The target is a putative endonuclease from Nocardia.

Target sequence: MGRRQWIPCTYIMADRPQGMLYVGATRNLVGRIWQHKNNVVPSYTRRHGIHTLVWYEAHATLENALLRERRLKGYSRPRKIALIEASNPDWDDLYRSLL

Starting binder sequence: MIDYKEIIEKAKKEYGDRMSLDIIIRIAEEYIEAIGLDGMSQEDAVDYIVESVDERLQIMEEEAEEQ

Predicted starting complex, target first:
């Protein structure tokens, strides 16, 4: 299995289907999700146990990933849920597919 | 509604040792402006934005190390 380069991503974490959500951006999705799952990231996601990667989107540049992140952070909750369910209707944890 | 001073103060407390206070404040204010916080408790809104600051600081630190 080949080694993946770091790719800028926008992502959404959840604690459960239609549960609490966190929108983020990173240059290293695997590493950042690992941090979330191991409670290394302080504050909101750690306090609420938000550990499941339910949506992500790769971008050609970090600037584009950050722009997308800011837009998604401003979405209403129903709009975020609709986005997730369009590609991941069962709210599966996508983390293993990245490994 | 949301007390934005609390957001700034918590971000300063959590990250003041990693970055200058000016940078922390600029990032926090950017996310305060961008994020729809309606319907969140004060505590959740504070923590959500503080975590957004953490994420942005990590990216900035990674970029600095590569230069």
């Amino acid at each position: 299995m080949g080694r993946r380069q770091w790719i800028p991503c926008t992502y959404i974490m959840a604690d459960r289907p239609q549960g609490m959500l966190y929108v983020g951006a990173t240059r290293n999705l695997v590493g950042r999700i690992w941090q979330h799952k191991n409670n290394v990231v302080p504050s909101y996601t750690r306090r609420h146990g938000i550990h499941t990667l339910v949506w992500y989107e790769a971008h050609a540049t970090l600037e584009n990933a950050l722009l997308r992140e800011r837009r998604l952070k401003g979405y209403s909750r129903p709009r975020k849920i609709a986005l997730i369910e369009a590609s991941n209707p069962d709210w599966d944890d996508l983390y293993r597919s990245l490994l | 509604m949301i007390d934005y001073k609390e957001i700034i103060e918590k971000a300063k407390k959590e990250y003041g040792d990693r970055m200058s206070l000016d940078i922390i404040i600029r990032i926090a204010e950017e996310y305060i402006e961008a994020i729809g916080l309606d319907g969140m408790s004060q505590e959740d809104a504070v923590d959500y934005i503080v975590e957004s600051v953490d994420e942005r600081l990590q990216i900035m630190e990674e970029e600095a190390e590569e230069q």

Nothing here is measured: all structures and all effects on binding are a model's predictions.

## Candidate 1

The starting binder, which is the first template, receives D to Y at position 44 and E to D at position 66. The predicted effect is strongly negative. Binder D44 originally engages target R47 and H48, and binder E66 pairs with target R27. The candidate cannot be placed reliably on the target, so the cause is unresolved.

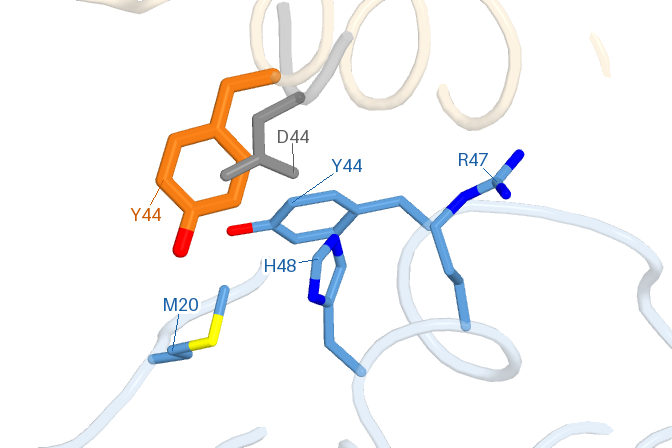
D to Y at position 44 near target Y44, R47 and H48, with the old side chain gray, the new one orange and target residues blue. Each close-up shows one of several predicted models, with close polar atoms joined by dashes; the text goes by what most predictions agree on, which may be fewer bonds.

## Candidate 2

E to G at position 30 and E to K at position 55 have a strongly negative predicted effect. In the template, E30 pairs with target R70, and E55 hydrogen-bonds to target Y22 and the A25 backbone. Losing either carboxylate could matter, but no dependable bound structure emerges.

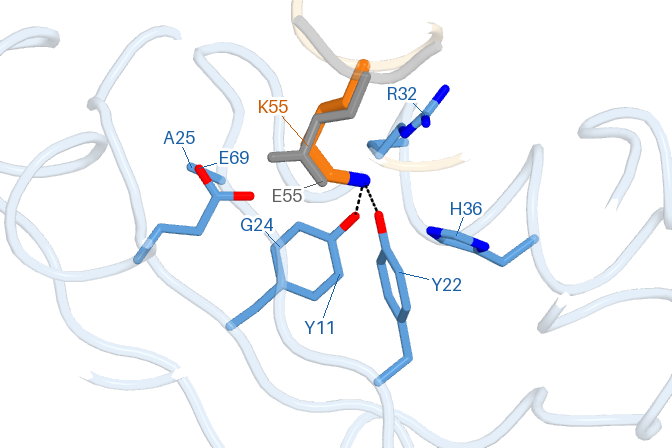
E to K at position 55, with target Y22, A25 and E69.

## Candidate 3

With I to L at position 35 and I to M at position 59, the predicted effect is neutral. Binder L35 largely loses the packing on target K73. The methionine keeps target L62 and trades R27 for A25, T26 and L66, without a net benefit for the pair.

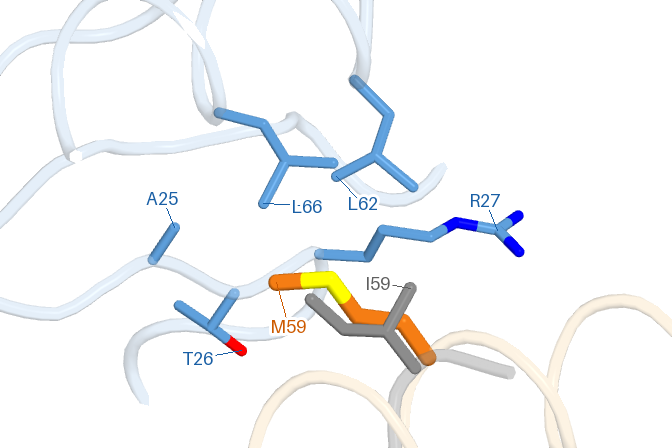
I to M at position 59, with target A25, T26, R27, L62 and L66.

## Candidate 4

Combining M to R at position 40 with D to G at position 44 gives a negative predicted effect. Binder R40 still rests against target Y44, but glycine gives up the salt bridge to target R47 and the hydrogen bond to H48. That loss, along with glycine's poor helix propensity, is the likelier cause.

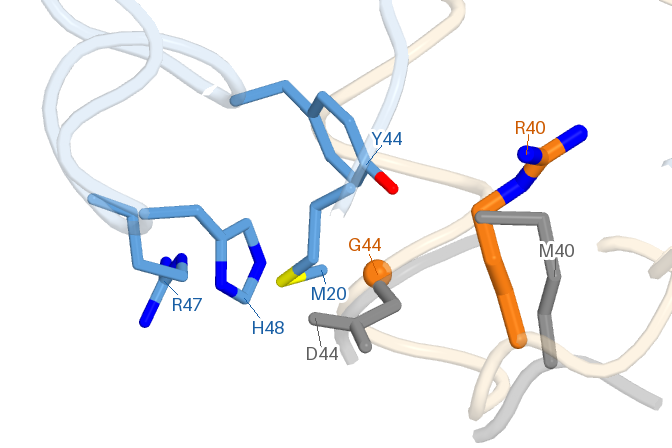
D to G at position 44 and M to R at position 40, with target Y44, R47 and H48.

## Candidate 5

The mutations are G to N at position 36 and E to R at position 43, and the predicted effect is positive. Where the binder's loop glycine only grazes the target, asparagine hydrogen-bonds to the backbone of target K73, G74 and Y75. These bonds plausibly outweigh the change at position 43, where a salt bridge to target R47 becomes a meeting of like charges. This candidate becomes the template.

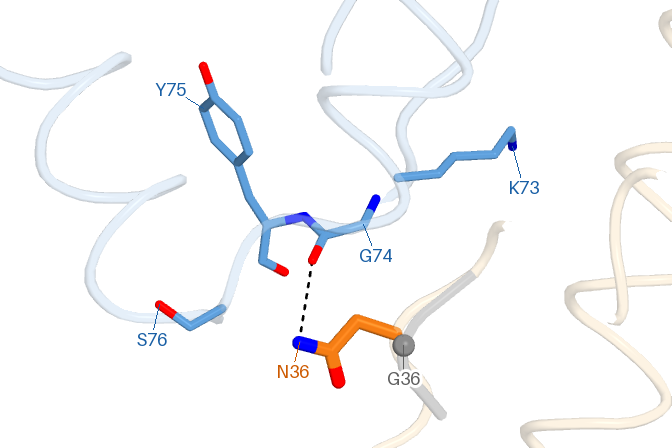
G to N at position 36, with target K73, G74 and Y75.

## Candidate 6

For Y to I at position 48 with E to L at position 62, the predicted effect is negative. Isoleucine still contacts target Y22 and Y44, but loses the tyrosine's contact with K73 and its hydrogen bond to the V23 backbone. Binder position 62 stays against target W6, so the missing tyrosine is the more probable explanation.

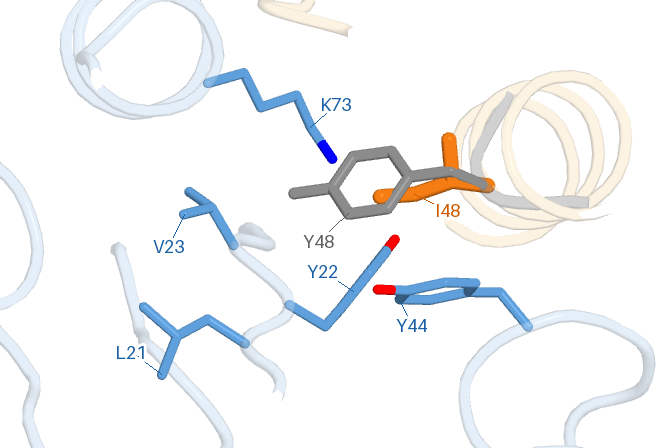
Y to I at position 48, with target Y22, V23, Y44 and K73.

## Candidate 7

A to Q at position 34 and Y to L at position 48 produce a negative predicted effect. Glutamine exchanges packing on target R70 for a hydrogen bond to K80. Leucine, like isoleucine, has no hydroxyl to offer the target's V23 backbone, and binder Y31 also loses target E69. The result again suggests that position 48 needs more than hydrophobic bulk.

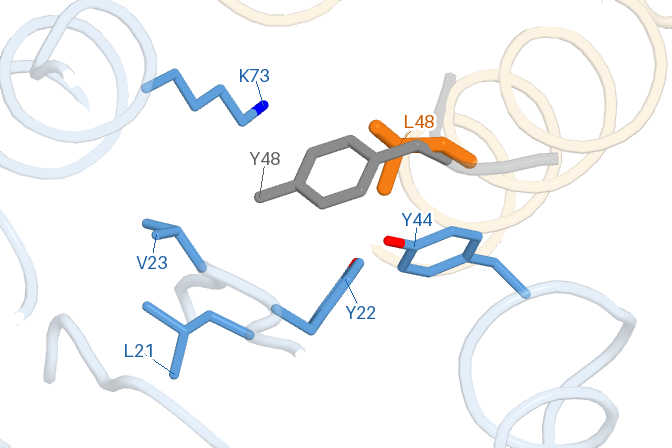
Y to L at position 48, with target Y22, V23, Y44 and K73.

## Candidate 8

K to N at position 5 is neutral in its predicted effect. This site in the binder's first helix makes no lasting target contact with either side chain.

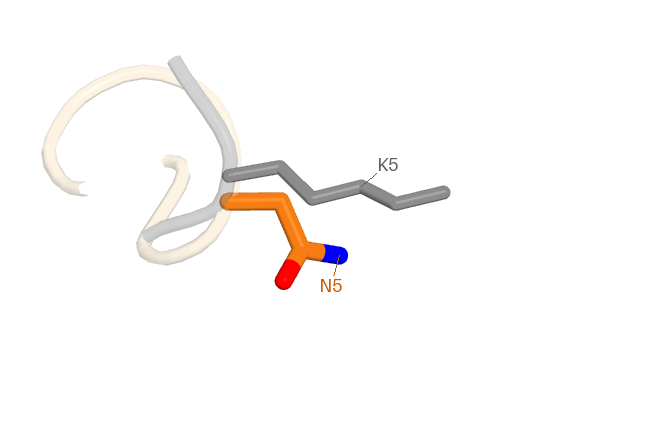
K to N at position 5, with no target residue close enough to draw.

## Candidate 9

I to L at position 27 is paired with I to V at position 49, and the predicted effect is negative. Neither position holds a target contact before or after, yet binder Y31 loses its contacts with target E69 and K73. Altered packing between the binder's second and third helices may shift the binding face.

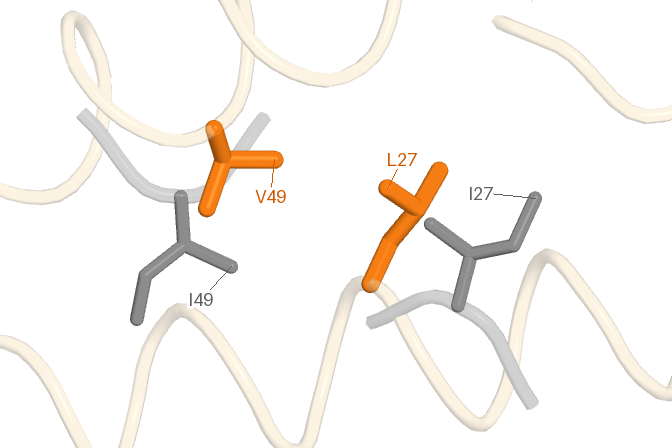
I to L at position 27 and I to V at position 49, with the old binder laid onto the new pose.

## Candidate 10

Y to H at position 4 has essentially no predicted effect. Neither residue engages the target consistently from this end of the first helix.

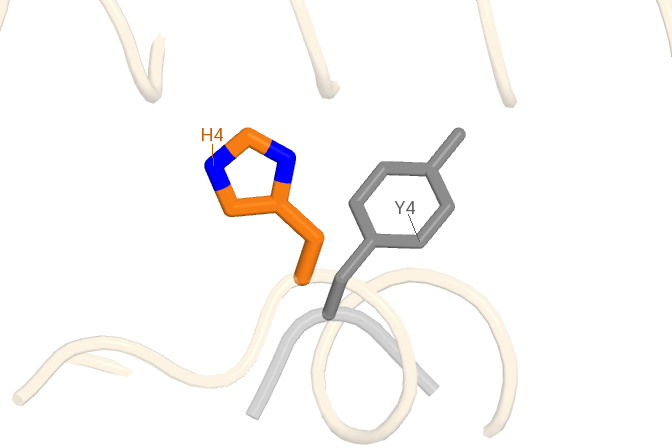
Y to H at position 4, with no target residue in range.

## Candidate 11

I to T at position 35 has a strongly positive predicted effect. Both side chains lie against target K73, so the visible changes are elsewhere. Binder A34 gains a backbone hydrogen bond with target G74 as binder N36 loses its bond there. Binder E55 gains target Y11, and binder D54 loses target R32. The smaller, polar threonine may let the loop settle better, though the contacts do not fully explain so large an effect. The mutation is carried forward.

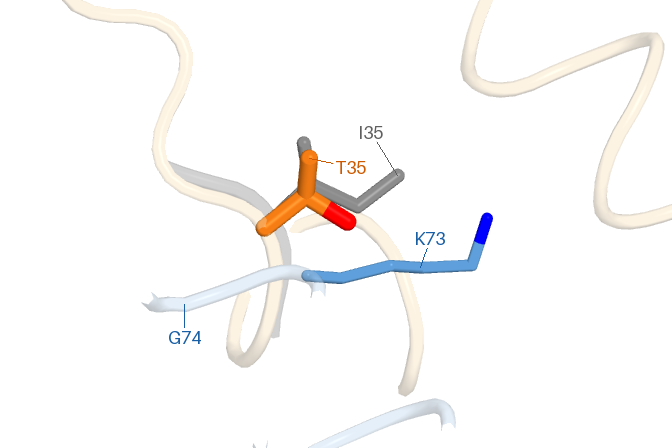
I to T at position 35, with target K73 and G74.

## Candidate 12

For E to A at position 65, the predicted effect is neutral. Neither side chain holds a target contact here, and a new salt bridge between binder E63 and target R27 brings no evident advantage.

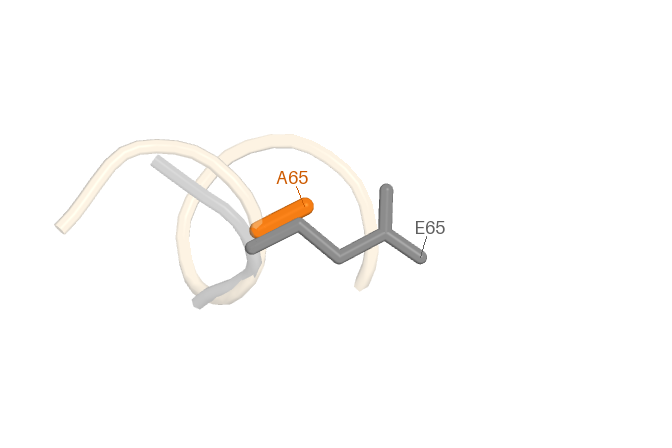
E to A at position 65, with no target residue near enough to show.

## Candidate 13

E to A at position 51 and E to D at position 55 together have a neutral predicted effect. Aspartate preserves the polar contacts with target Y11, Y22, A25 and R32. Alanine loses the hydrogen bonds to target Y44 and T45, but the binder backbone at positions 51 and 52 now bonds to target Y22, which may compensate.

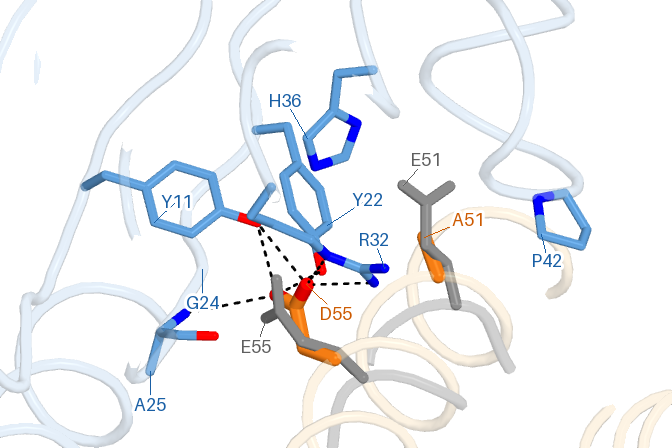
E to A at position 51 and E to D at position 55, with target Y11, Y22, A25 and R32.

## Candidate 14

With D to E at position 47 and E to R at position 66, the predicted effect is neutral. The longer acid keeps the contacts with target S43, Y44 and R47. Target R27 loses its salt bridges to binder positions 62 and 66 but finds binder E63, suggesting that these acids can substitute for one another.

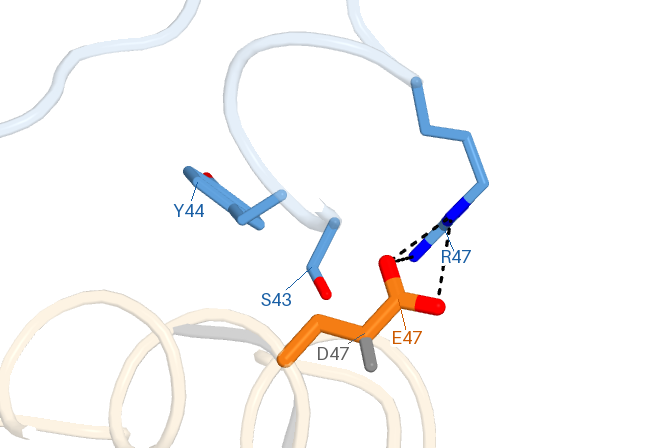
D to E at position 47, with target S43, Y44 and R47.

## Candidate 15

M to R at position 40 and Y to I at position 48 yield a negative predicted effect. Arginine hydrogen-bonds to target Y44. Isoleucine also touches that residue, but loses target Y22, V23 and K73. Removal of binder Y48 is again the likely cause.

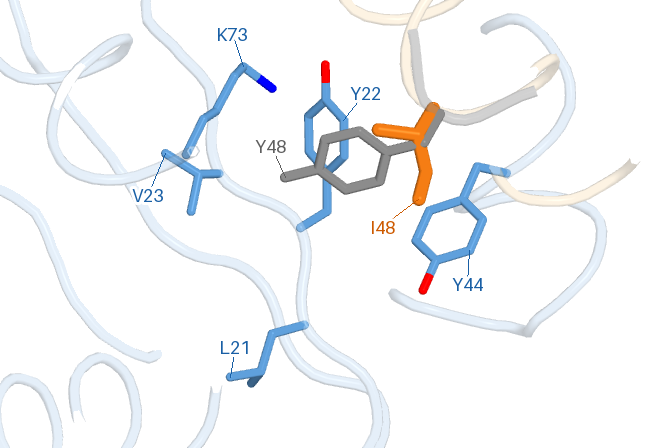
Y to I at position 48, with target Y22, V23, Y44 and K73.

## Candidate 16

The mutations are T to E at position 35 and S to V at position 52, and the predicted effect is strongly negative. Glutamate gains a salt bridge to target K73, while valine gives up serine's hydrogen bond to that lysine and leans on target Y22. Binder N36 also loses target Y75. A disturbed loop, the missing serine hydroxyl or both could be responsible.

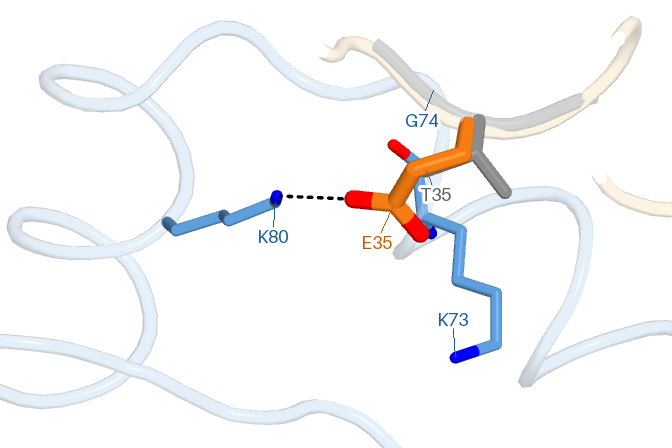
T to E at position 35, with target K73, G74 and K80.

## Candidate 17

Y to F at position 15 and E to D at position 51 have a positive predicted effect. Phenylalanine packs against target P42, whereas the tyrosine has no stable target contact. The shorter acid keeps the bonds to the backbone of target Y44 and T45, and trades the T45 side-chain bond for bonds to S43. The binder backbone at positions 51 and 52 also bonds to target Y22. Aspartate may thus combine alanine's close approach with glutamate's polar contacts, although neither mutation is tested alone. Both enter the template.

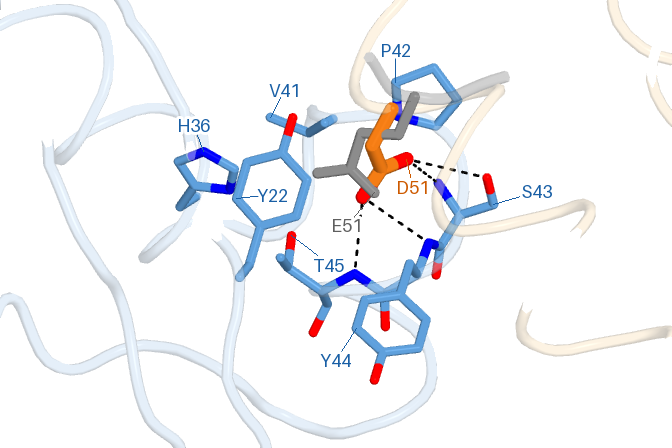
E to D at position 51, with target Y22, S43, Y44 and T45.

## Candidate 18

For Q to L at position 58 with E to F at position 62, the predicted effect is negative. Leucine loses the hydrogen bond to target Q35 and makes little contact in return. Phenylalanine lies against target W6 and R27 but cannot keep the salt bridge to the arginine. This part of the target appears to prefer polar partners.

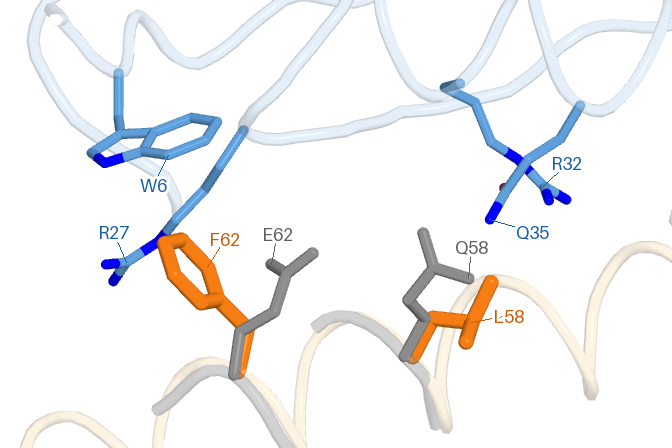
Q to L at position 58 and E to F at position 62, with target W6, R27, R32 and Q35.

## Candidate 19

R to E at position 43 and D to G at position 47 give a neutral predicted effect. Glutamate restores a salt bridge to target R47, while glycine removes another and nearly all its contact with target S43 and Y44. The two changes may cancel, and the template is unchanged.

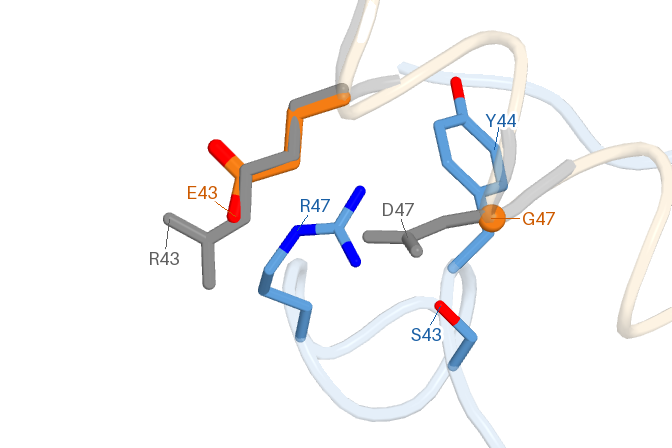
R to E at position 43 and D to G at position 47, with target S43, Y44 and R47.

## Final design

Candidate 17 is the best design, with a strongly positive predicted effect relative to the start. It carries Y to F at position 15, I to T at position 35, G to N at position 36, E to R at position 43 and E to D at position 51.

Final binder sequence: MIDYKEIIEKAKKEFGDRMSLDIIIRIAEEYIEATNLDGMSQRDAVDYIVDSVDERLQIMEEEAEEQ

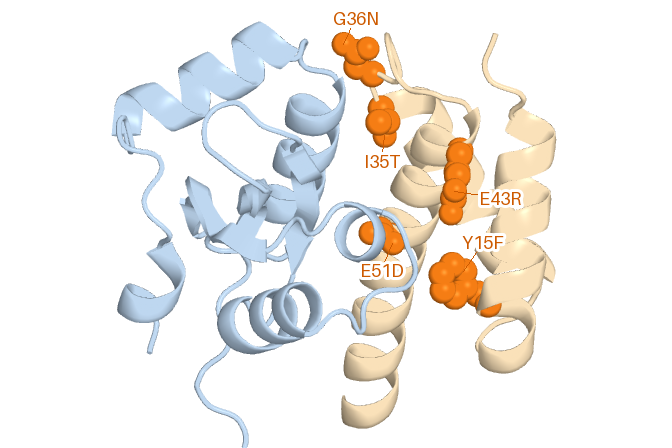
The final complex, with the target pale blue, the binder pale orange and side chains that differ from the start as orange spheres.

## What the predictions favor

The predictions favor a third helix that supplies hydrogen bonds to the target's backbone. Binder position 48 is best as tyrosine, packing against target Y22 and Y44 and bonding to V23. A short acid at position 51 suits target S43 to T45, and either acid at position 55 suits target Y11, A25 and R32. Supporting contacts run from binder D44 to target R47 and H48, binder S52 to target K73, and binder F15 to target P42.

A second site lies at target E69 to Y75, met by binder Y31 and a loop with small polar residues, T35 and N36. Threonine at position 35 is the only gain isolated by a single mutation; the other preferences are inferred from pairs and contacts.

The predictions disfavor aliphatic residues at position 48, loss of the acid at 44, lysine at 55, glutamate at 35 combined with valine at 52, and hydrophobic replacement of both 58 and 62. Even conservative changes to binder I27 and I49 are unfavorable together. Positions 4, 5 and 65 tolerate the mutations tried, and moving salt bridges around target R27 or R47 offers little predicted benefit.